# Substitutions at the interface of a minibinder and a DP-EP family protein

This site on a DP-EP family protein from Gammaproteobacteria posed a mixed chemical problem: its strands offered backbone groups for hydrogen bonding, while the surface around them combined nonpolar side chains with polar loops. A 90-residue minibinder had to accommodate both. All structures and outcomes described here were predicted by a model, and binding was never measured.

Target sequence: MNATNLNQGPVIEVMITLDTNQEPKVTYLQEGEVCTGNVVVTCGEDITYRLVNSAGYAFMGAGFLTPYDNIIDSVQVSADGQELILVDEDNVQGTTKFQLIFTNTTNSLLLLSPDPQVINKDIKPPKY

Starting binder: MSKIYALLYRMPDGEILPLAIIEDEEFVKRLSEGRRLSEEDLTEEEKEIIRRLARLGIKPSELFVIHLIMPENRRRELESRIEYVEKLNQ

Backbone model:
């Protein structure tokens, strides 16, 4: 039995494949369906990215375009590099953009997700 | 805790060459703004970064800087990859 993360927000699967030119291509899936990788979260919810069918790649971290907005507080990467969690612990709302950073086991180069993903972070919904 | 930045170069084939990890926020700002850098204001590490760019023929307009949030063990892995790139270009 796996313990459920009570702060868990969206889970996005990430698939890295090589095209016919041997260039890496990043695809996002949510609940088995292709998506943009953009997310909407409530303050306190974590965002989980999970590599699937992406042999030879691992998460290294995240790169943020606006480093001083404080929307995401930390990044966790699993020991095997196959899961990355964006952690938000405070009540700072807003929009931020970031790219996922991957390593490749075959060389010393990095892969960045091709378009910055957008996070829209809202305060907790009001109760009725 | 100080913020860390990666100095990166996009290769013509789209892959990313990691060049440096930078903690000096003022150096990052000067690089990103294309400002002329006086050697008297630079540390030895920063001077070596500038020399490496020149050796590689990389123009400032071809660089980008990104704010990193990553675990320490992943930072060490990134440092190792930068060091490997460094040795290839000596």
């Amino acid at each position: 039995m796996n313990a459920t993360n009570l702060n868990q927000g969206p889970v996005i699967e990430v698939m890295i494949t090589l095209d016919t030119n041997q260039e890496p291509k990043v695809t996002y899936l949510q609940e088995g369906e292709v998506c943009t990788g953009n997310v909407v979260v409530t303050c306190g919810e974590d965002i989980t990215y999970r590599l699937v069918n992406s042999a030879g790649y691992a998460f290294m971290g995240a790169g943020f375009l606006t480093p001083y907005d404080n929307i995401i507080d930390s990044v966790q990467v699993s020991a095997d590099g196959q899961e990355l969690i964006l952690v938000d612990e405070d009540n700072v709302q807003g929009t931020t953009k970031f790219q996922l950073i991957f390593t490749n086991t075959t060389n010393s180069l990095l892969l960045l997700s091709p378009d910055p993903q957008v996070i829209n972070k809202d305060i907790k919904p009001p109760k009725y | 805790m100080s913020k860390i930045y990666a100095l990166l170069y996009r290769m013509p084939d789209g892959e990313i060459l990691p060049l440096a990890i930078i903690e000096d926020e003022e150096f990052v700002k000067r690089l990103s703004e294309g400002r002329r850098l006086s050697e008297e204001d630079l540390t030895e590490e920063e001077k070596e970064i500038i020399r490496r760019l020149a050796r590689l023929g990389i123009k400032p307009s071809e660089l980008f800087v990104i704010h990193l949030i990553m675990p320490e063990n992943r930072r060490r892995e990134l440092e190792s990859r930068i060091e490997y790139v460094e040795k290839l270009n000596q």

In the starting model, the backbone of binder I16, in strand 2, paired with target L110. In strand 3, binder H67 and I69 paired with target F64 and A62, respectively. Binder helix 3 lay across target M60 and reached the loop around S108. Every substitution was made in the binder, and each design was compared with the baseline, the best design up to that point.

## The paired strands

H67->Y improved the modelled interface and became the baseline. Like histidine, the tyrosine paired with the backbone of target F64 and rested against target P67. Elsewhere, binder M1 reached target S74 and binder L68 reached target I101, while binder M70 left target G61. The larger ring may have suited the proline surface better, although the local contacts were unchanged.

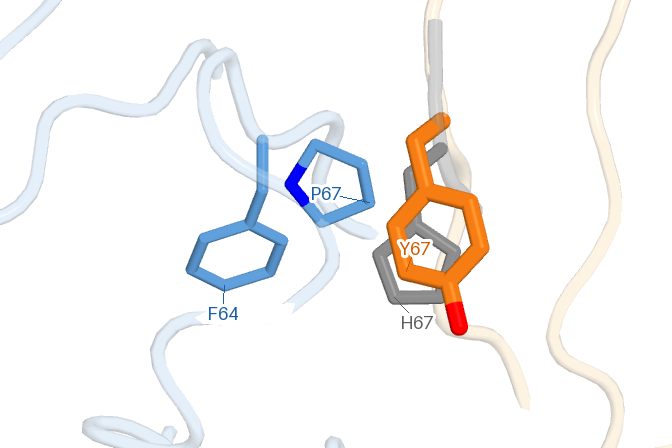
H67->Y beside target F64 and P67, with the old side chain in gray, the new one in orange and target residues in blue. The close-ups each come from a single predicted structure, whose polar contacts are dashed; only those that persist from model to model count as bonds in the text.

With E15->I + P71->I, the modelled interface deteriorated sharply. In strand 2, isoleucine kept the glutamate's contact with target L109 but lost target P24 and a hydrogen bond to target N104. Loop position 71 still met target Q76 and V77. Either the lost contacts or the removal of proline's backbone constraint could have been responsible.

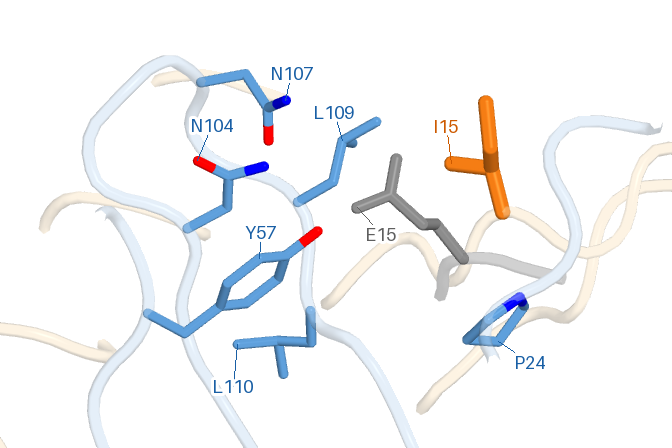
E15->I with target P24, N104 and L109.

L17->N + Y67->L was far less likely to bind, by the model. The original side chains had contacted target L109 and P67, respectively, but the variant could not be placed reliably. A polar amide beside leucine and the loss of a ring beside proline were both plausible liabilities.

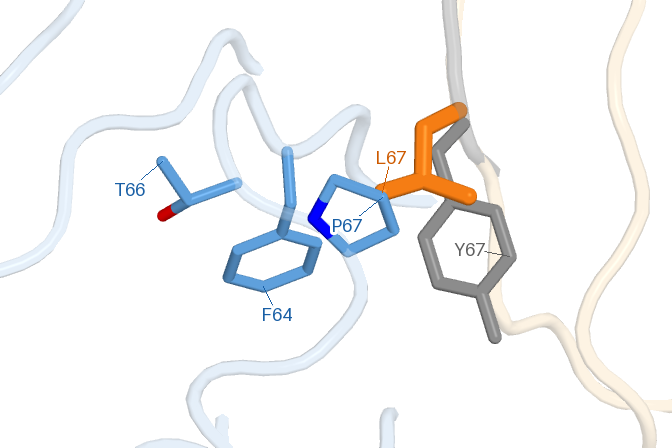
Y67->L, overlaid on the baseline pose, with target F64, T66 and P67.

E15->F + I66->L + I69->Y improved the modelled interface, and all three were carried forward. Phenylalanine gave up the hydrogen bond to target N104 but kept target P24 and L109 and added L111. Leucine extended from target G63 to L112, while tyrosine retained isoleucine's partners, target A62, F64, S74 and V75. Broader nonpolar coverage probably helped, though no substitution was isolated.

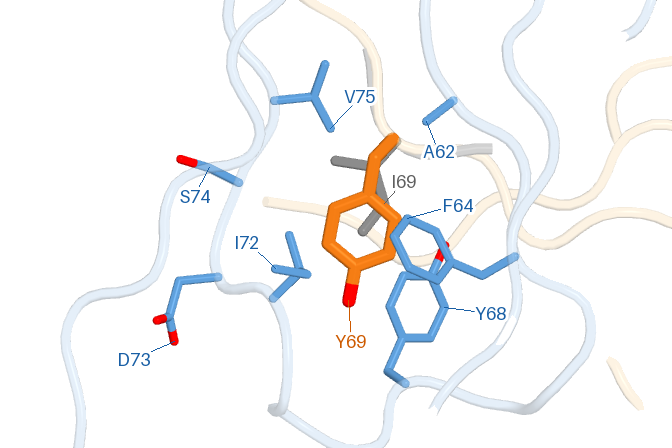
I69->Y with target A62, F64, S74 and V75.

The model rated P18->S + Y69->M less likely to bind. Serine in strand 2 only grazed target L110, against which proline had rested. Methionine preserved the tyrosine's contacts and added target I72 and D73, so the clearest local loss was the nonpolar cover supplied by proline.

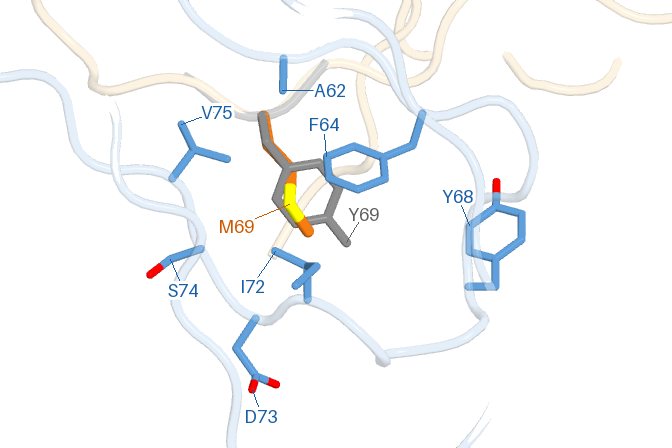
Y69->M with target A62, F64 and I72 through V75.

D13->K + L66->I + M70->V made the modelled interface deteriorate. Lysine, in a binder loop, turned a marginal approach into contact with target E23 and a hydrogen bond to the target N21 backbone. Isoleucine kept target G63 and L112. However, the shorter valine scarcely reached target M60, and binder R74 lost its bond to the target S78 backbone. These losses may have outweighed the gains.

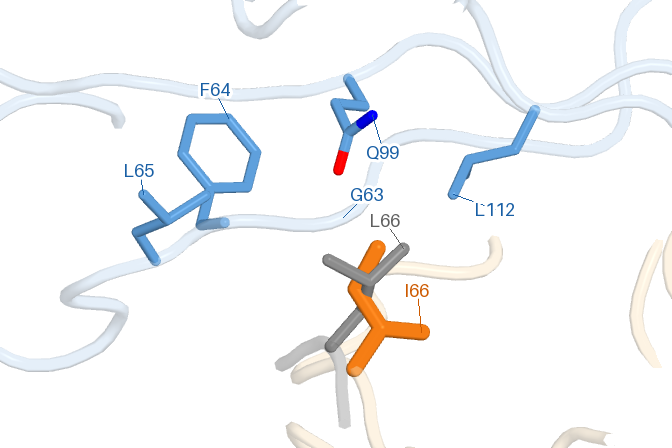
L66->I with target G63, L65, Q99 and L112.

## Strand side chains around target I101 and L110

For K3->F + L68->R, the predicted likelihood of binding fell steeply, and the model found no dependable placement. Binder K3 in strand 1 had no consistent partner in the baseline, whereas binder L68 in strand 3 lay against target I101. A long, charged arginine was probably ill suited to that nonpolar spot, although the phenylalanine could also have contributed.

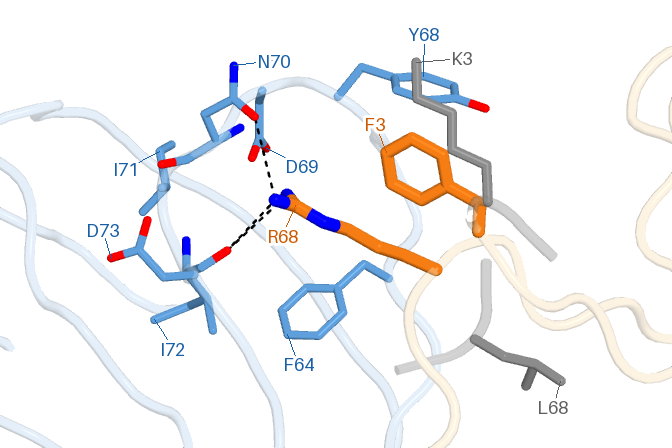
K3->F + L68->R with target F64 and Y68 through D73.

I4->F + L68->V was more likely to bind, by the model, and became the baseline. Position 4 in strand 1 made no lasting target contact before or after, and valine met target I101 just as leucine had. The contacts did not explain the gain. Valine's preference for strands or altered packing within the binder might have contributed.

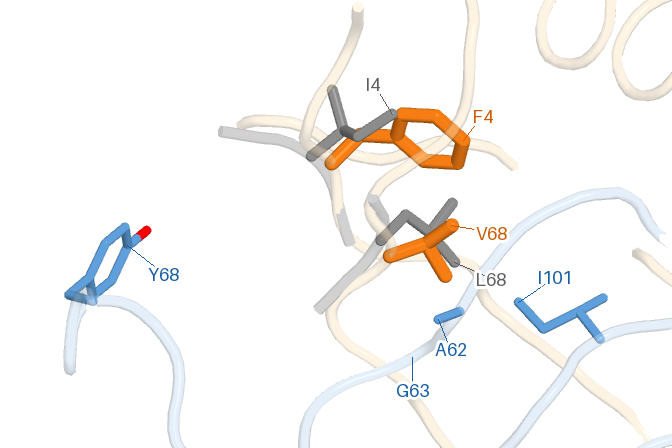
I4->F + L68->V with target A62, G63, Y68 and I101.

D13->S + I16->V left the prediction about the same and was not retained. Serine, like aspartate, only skimmed target E23 and P24. Valine preserved the backbone pairing with target L110 and the nonpolar contacts with target L110 and L112.

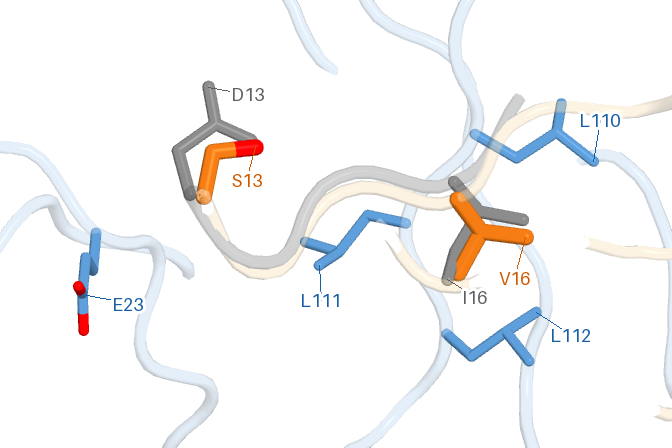
D13->S + I16->V with target E23, L110, L111 and L112.

After L66->F + Y69->N + Y84->L, the modelled interface deteriorated. Phenylalanine added target L65, Q99 and I101 to its partners. Asparagine kept the backbone bond to target A62 but lost target D73, and position 84 in helix 3 stayed at the margin of target S108. Crowding by the new ring or reduced nonpolar surface at position 69 could have offset the added contacts.

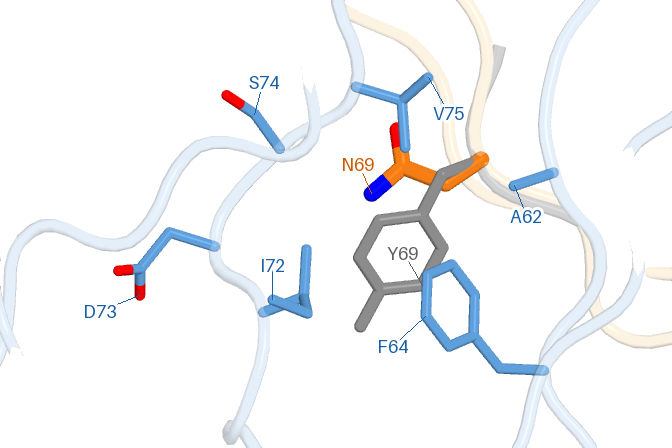
Y69->N with target A62, F64, D73, S74 and V75.

I16->V alone made no appreciable difference to the modelled interface, so the baseline stood. Its interactions with target L110 and L112 persisted, and binder M11 gained contact with target L109. Both residues are branched and favor strands, and isoleucine's extra carbon appeared dispensable.

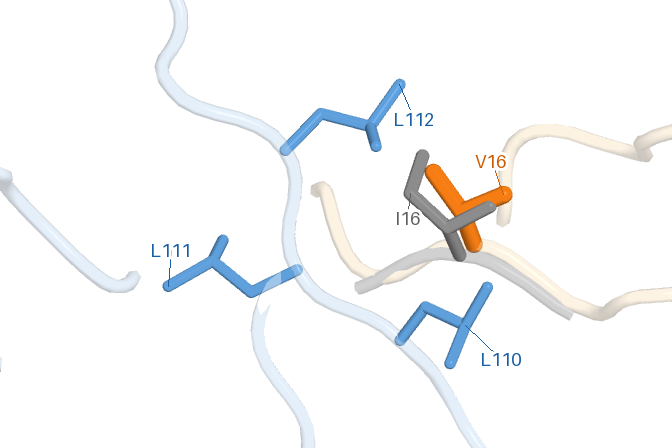
I16->V with target L110, L111 and L112.

I16->A + V68->W + L78->M caused a large deterioration in the modelled interface. Alanine kept its backbone bond to target L110 but lost the packing against it. Tryptophan spread from target I101 to M60, while methionine in helix 3 retained target M60 and L110. Binder G14 gained backbone pairing with target L112, but binder L66 lost that partner. Too little bulk at position 16, or too much at 68, may have disturbed the fit.

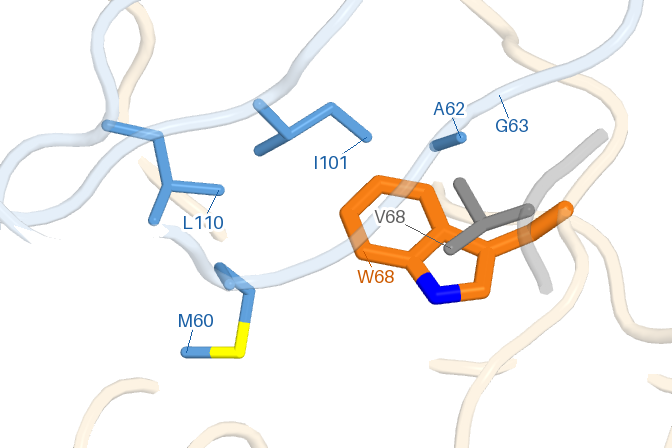
V68->W with target M60, I101 and L110.

## The surface around target L109

With M11->Y + I16->V, the modelled interface improved, and both substitutions entered the baseline. Tyrosine in strand 1 settled against target L109, where the baseline methionine had no regular contact, and valine kept isoleucine's interactions. Binder G14 paired with target L112 and binder Y69 bonded to the target I72 backbone, although binder R81 lost its bond to target N107. Because I16->V alone had been neutral on the same baseline, the tyrosine probably drove the gain, perhaps by covering the leucine with its broad ring.

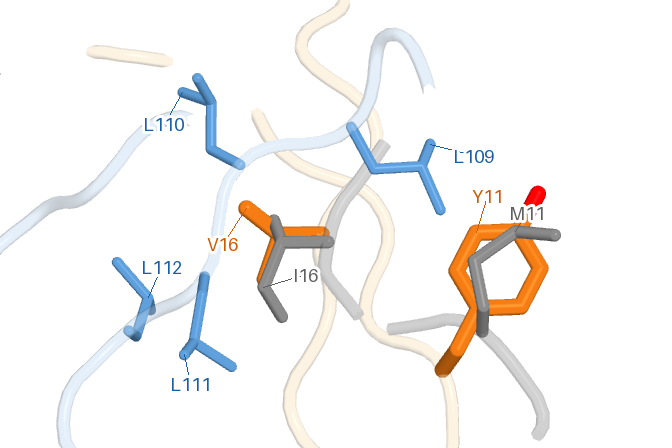
M11->Y + I16->V with target L109 through L112.

L17->T + Y69->V was about as likely to bind as the baseline, by the model, and was not adopted. Threonine only brushed target L109. Valine lost target I72 and D73 but kept the A62 backbone bond and contacts with target F64, S74 and V75. Neither larger side chain seemed essential, though new contacts, including binder L66 with target L65, may have compensated.

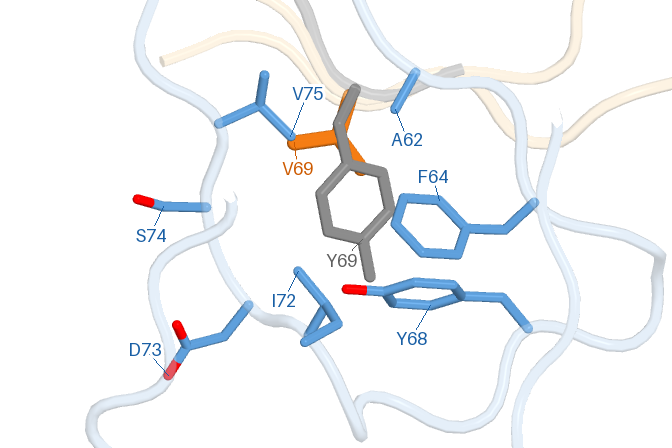
Y69->V with target A62, F64 and I72 through V75.

## Helix 3 and the binder's amino terminus

E77->Q left the modelled interface essentially unchanged, and glutamate was kept. This helix 3 residue had lain against target M60, which glutamine touched only lightly. Neither the negative charge nor that close contact appeared to matter much.

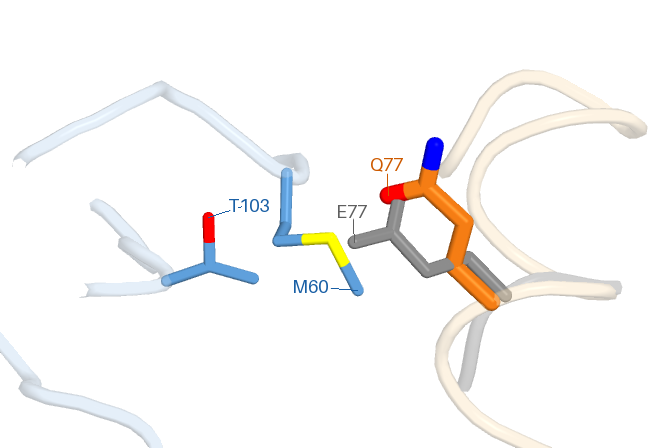
E77->Q with target M60 and T103.

Y5->I + V68->I + R81->F lowered the predicted likelihood of binding. Position 5 in strand 1 lost target P67 and its hydrogen bond to target Y68, while binder position 68 kept target I101. In helix 3, phenylalanine met target S108 and L109 but gave up arginine's contact with target T103 and its bond to the S108 backbone. Removing hydrogen-bonding side chains beside these loops was a plausible cause, though the effects were not separated.

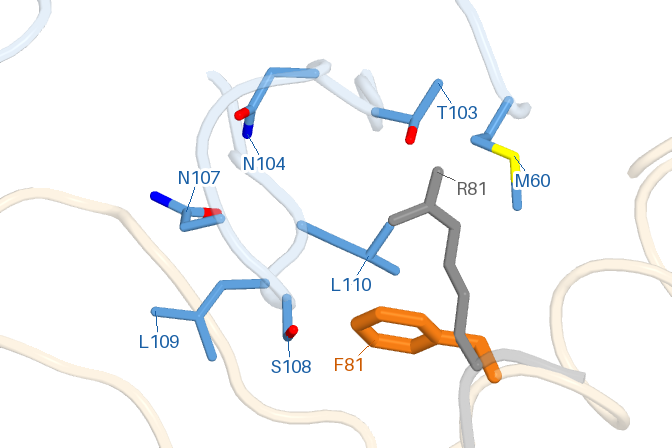
R81->F with target T103, S108 and L109.

Under M1->Y + K3->H, the modelled interface deteriorated. The terminal residue still met target S74, and histidine lost lysine's faint contact with target D73. The larger changes were indirect: binder Y5 lost its hydrogen bond to target Y68, binder E25 left the same residue, and binder Y69 lost its bond to target I72. This suggested a shift along that edge of the interface.

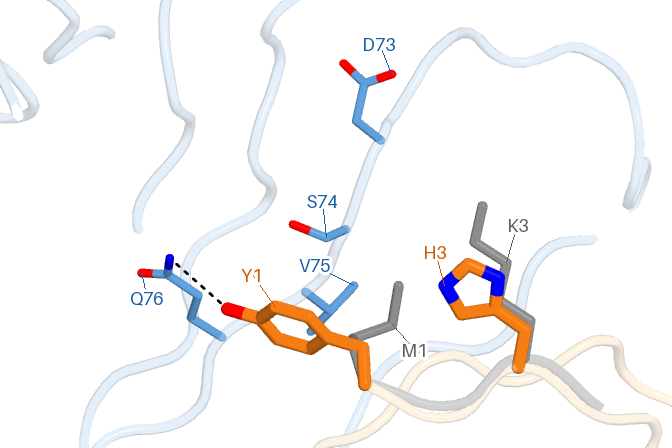
M1->Y + K3->H with target D73 through Q76.

## The interface as a whole

The best design was the baseline established by M11->Y + I16->V. In full it carried I4->F + M11->Y + E15->F + I16->V + I66->L + H67->Y + L68->V + I69->Y. By the model, it was far more likely to bind than the starting design, and its interface was predicted with confidence.

Final binder: MSKFYALLYRYPDGFVLPLAIIEDEEFVKRLSEGRRLSEEDLTEEEKEIIRRLARLGIKPSELFVLYVYMPENRRRELESRIEYVEKLNQ

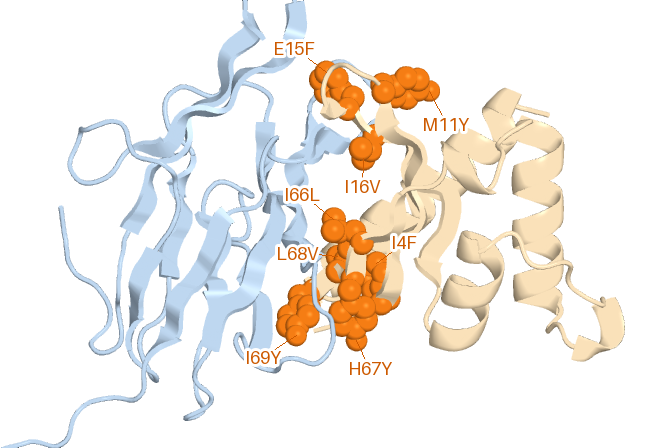
The final complex, with the target in pale blue, the binder in pale orange and side chains that differ from the start as orange spheres.

The predictions favored a binder that paired backbones along both target segments: binder positions 14 and 16 with target L112 and L110, and binder positions 67 and 69 with target F64 and A62. Around that framework they favored aromatic side chains, most clearly tyrosine at 67 against target P67 and at 11 against target L109. Phenylalanine at 15, leucine at 66 and a compact valine at 68 were supported only in combinations. Position 16 accepted isoleucine or valine, and position 69 accommodated tyrosine or valine.

The predictions also favored keeping binder P18 and M70 against target L110 and M60, proline at binder position 71, and the hydrogen-bonding binder residues Y5 and R81 beside the target loops. Changes to avoid, all inferred from combined substitutions, included charge or great bulk at binder position 68, alanine at 16, leucine at 67, and rings at both 1 and 3.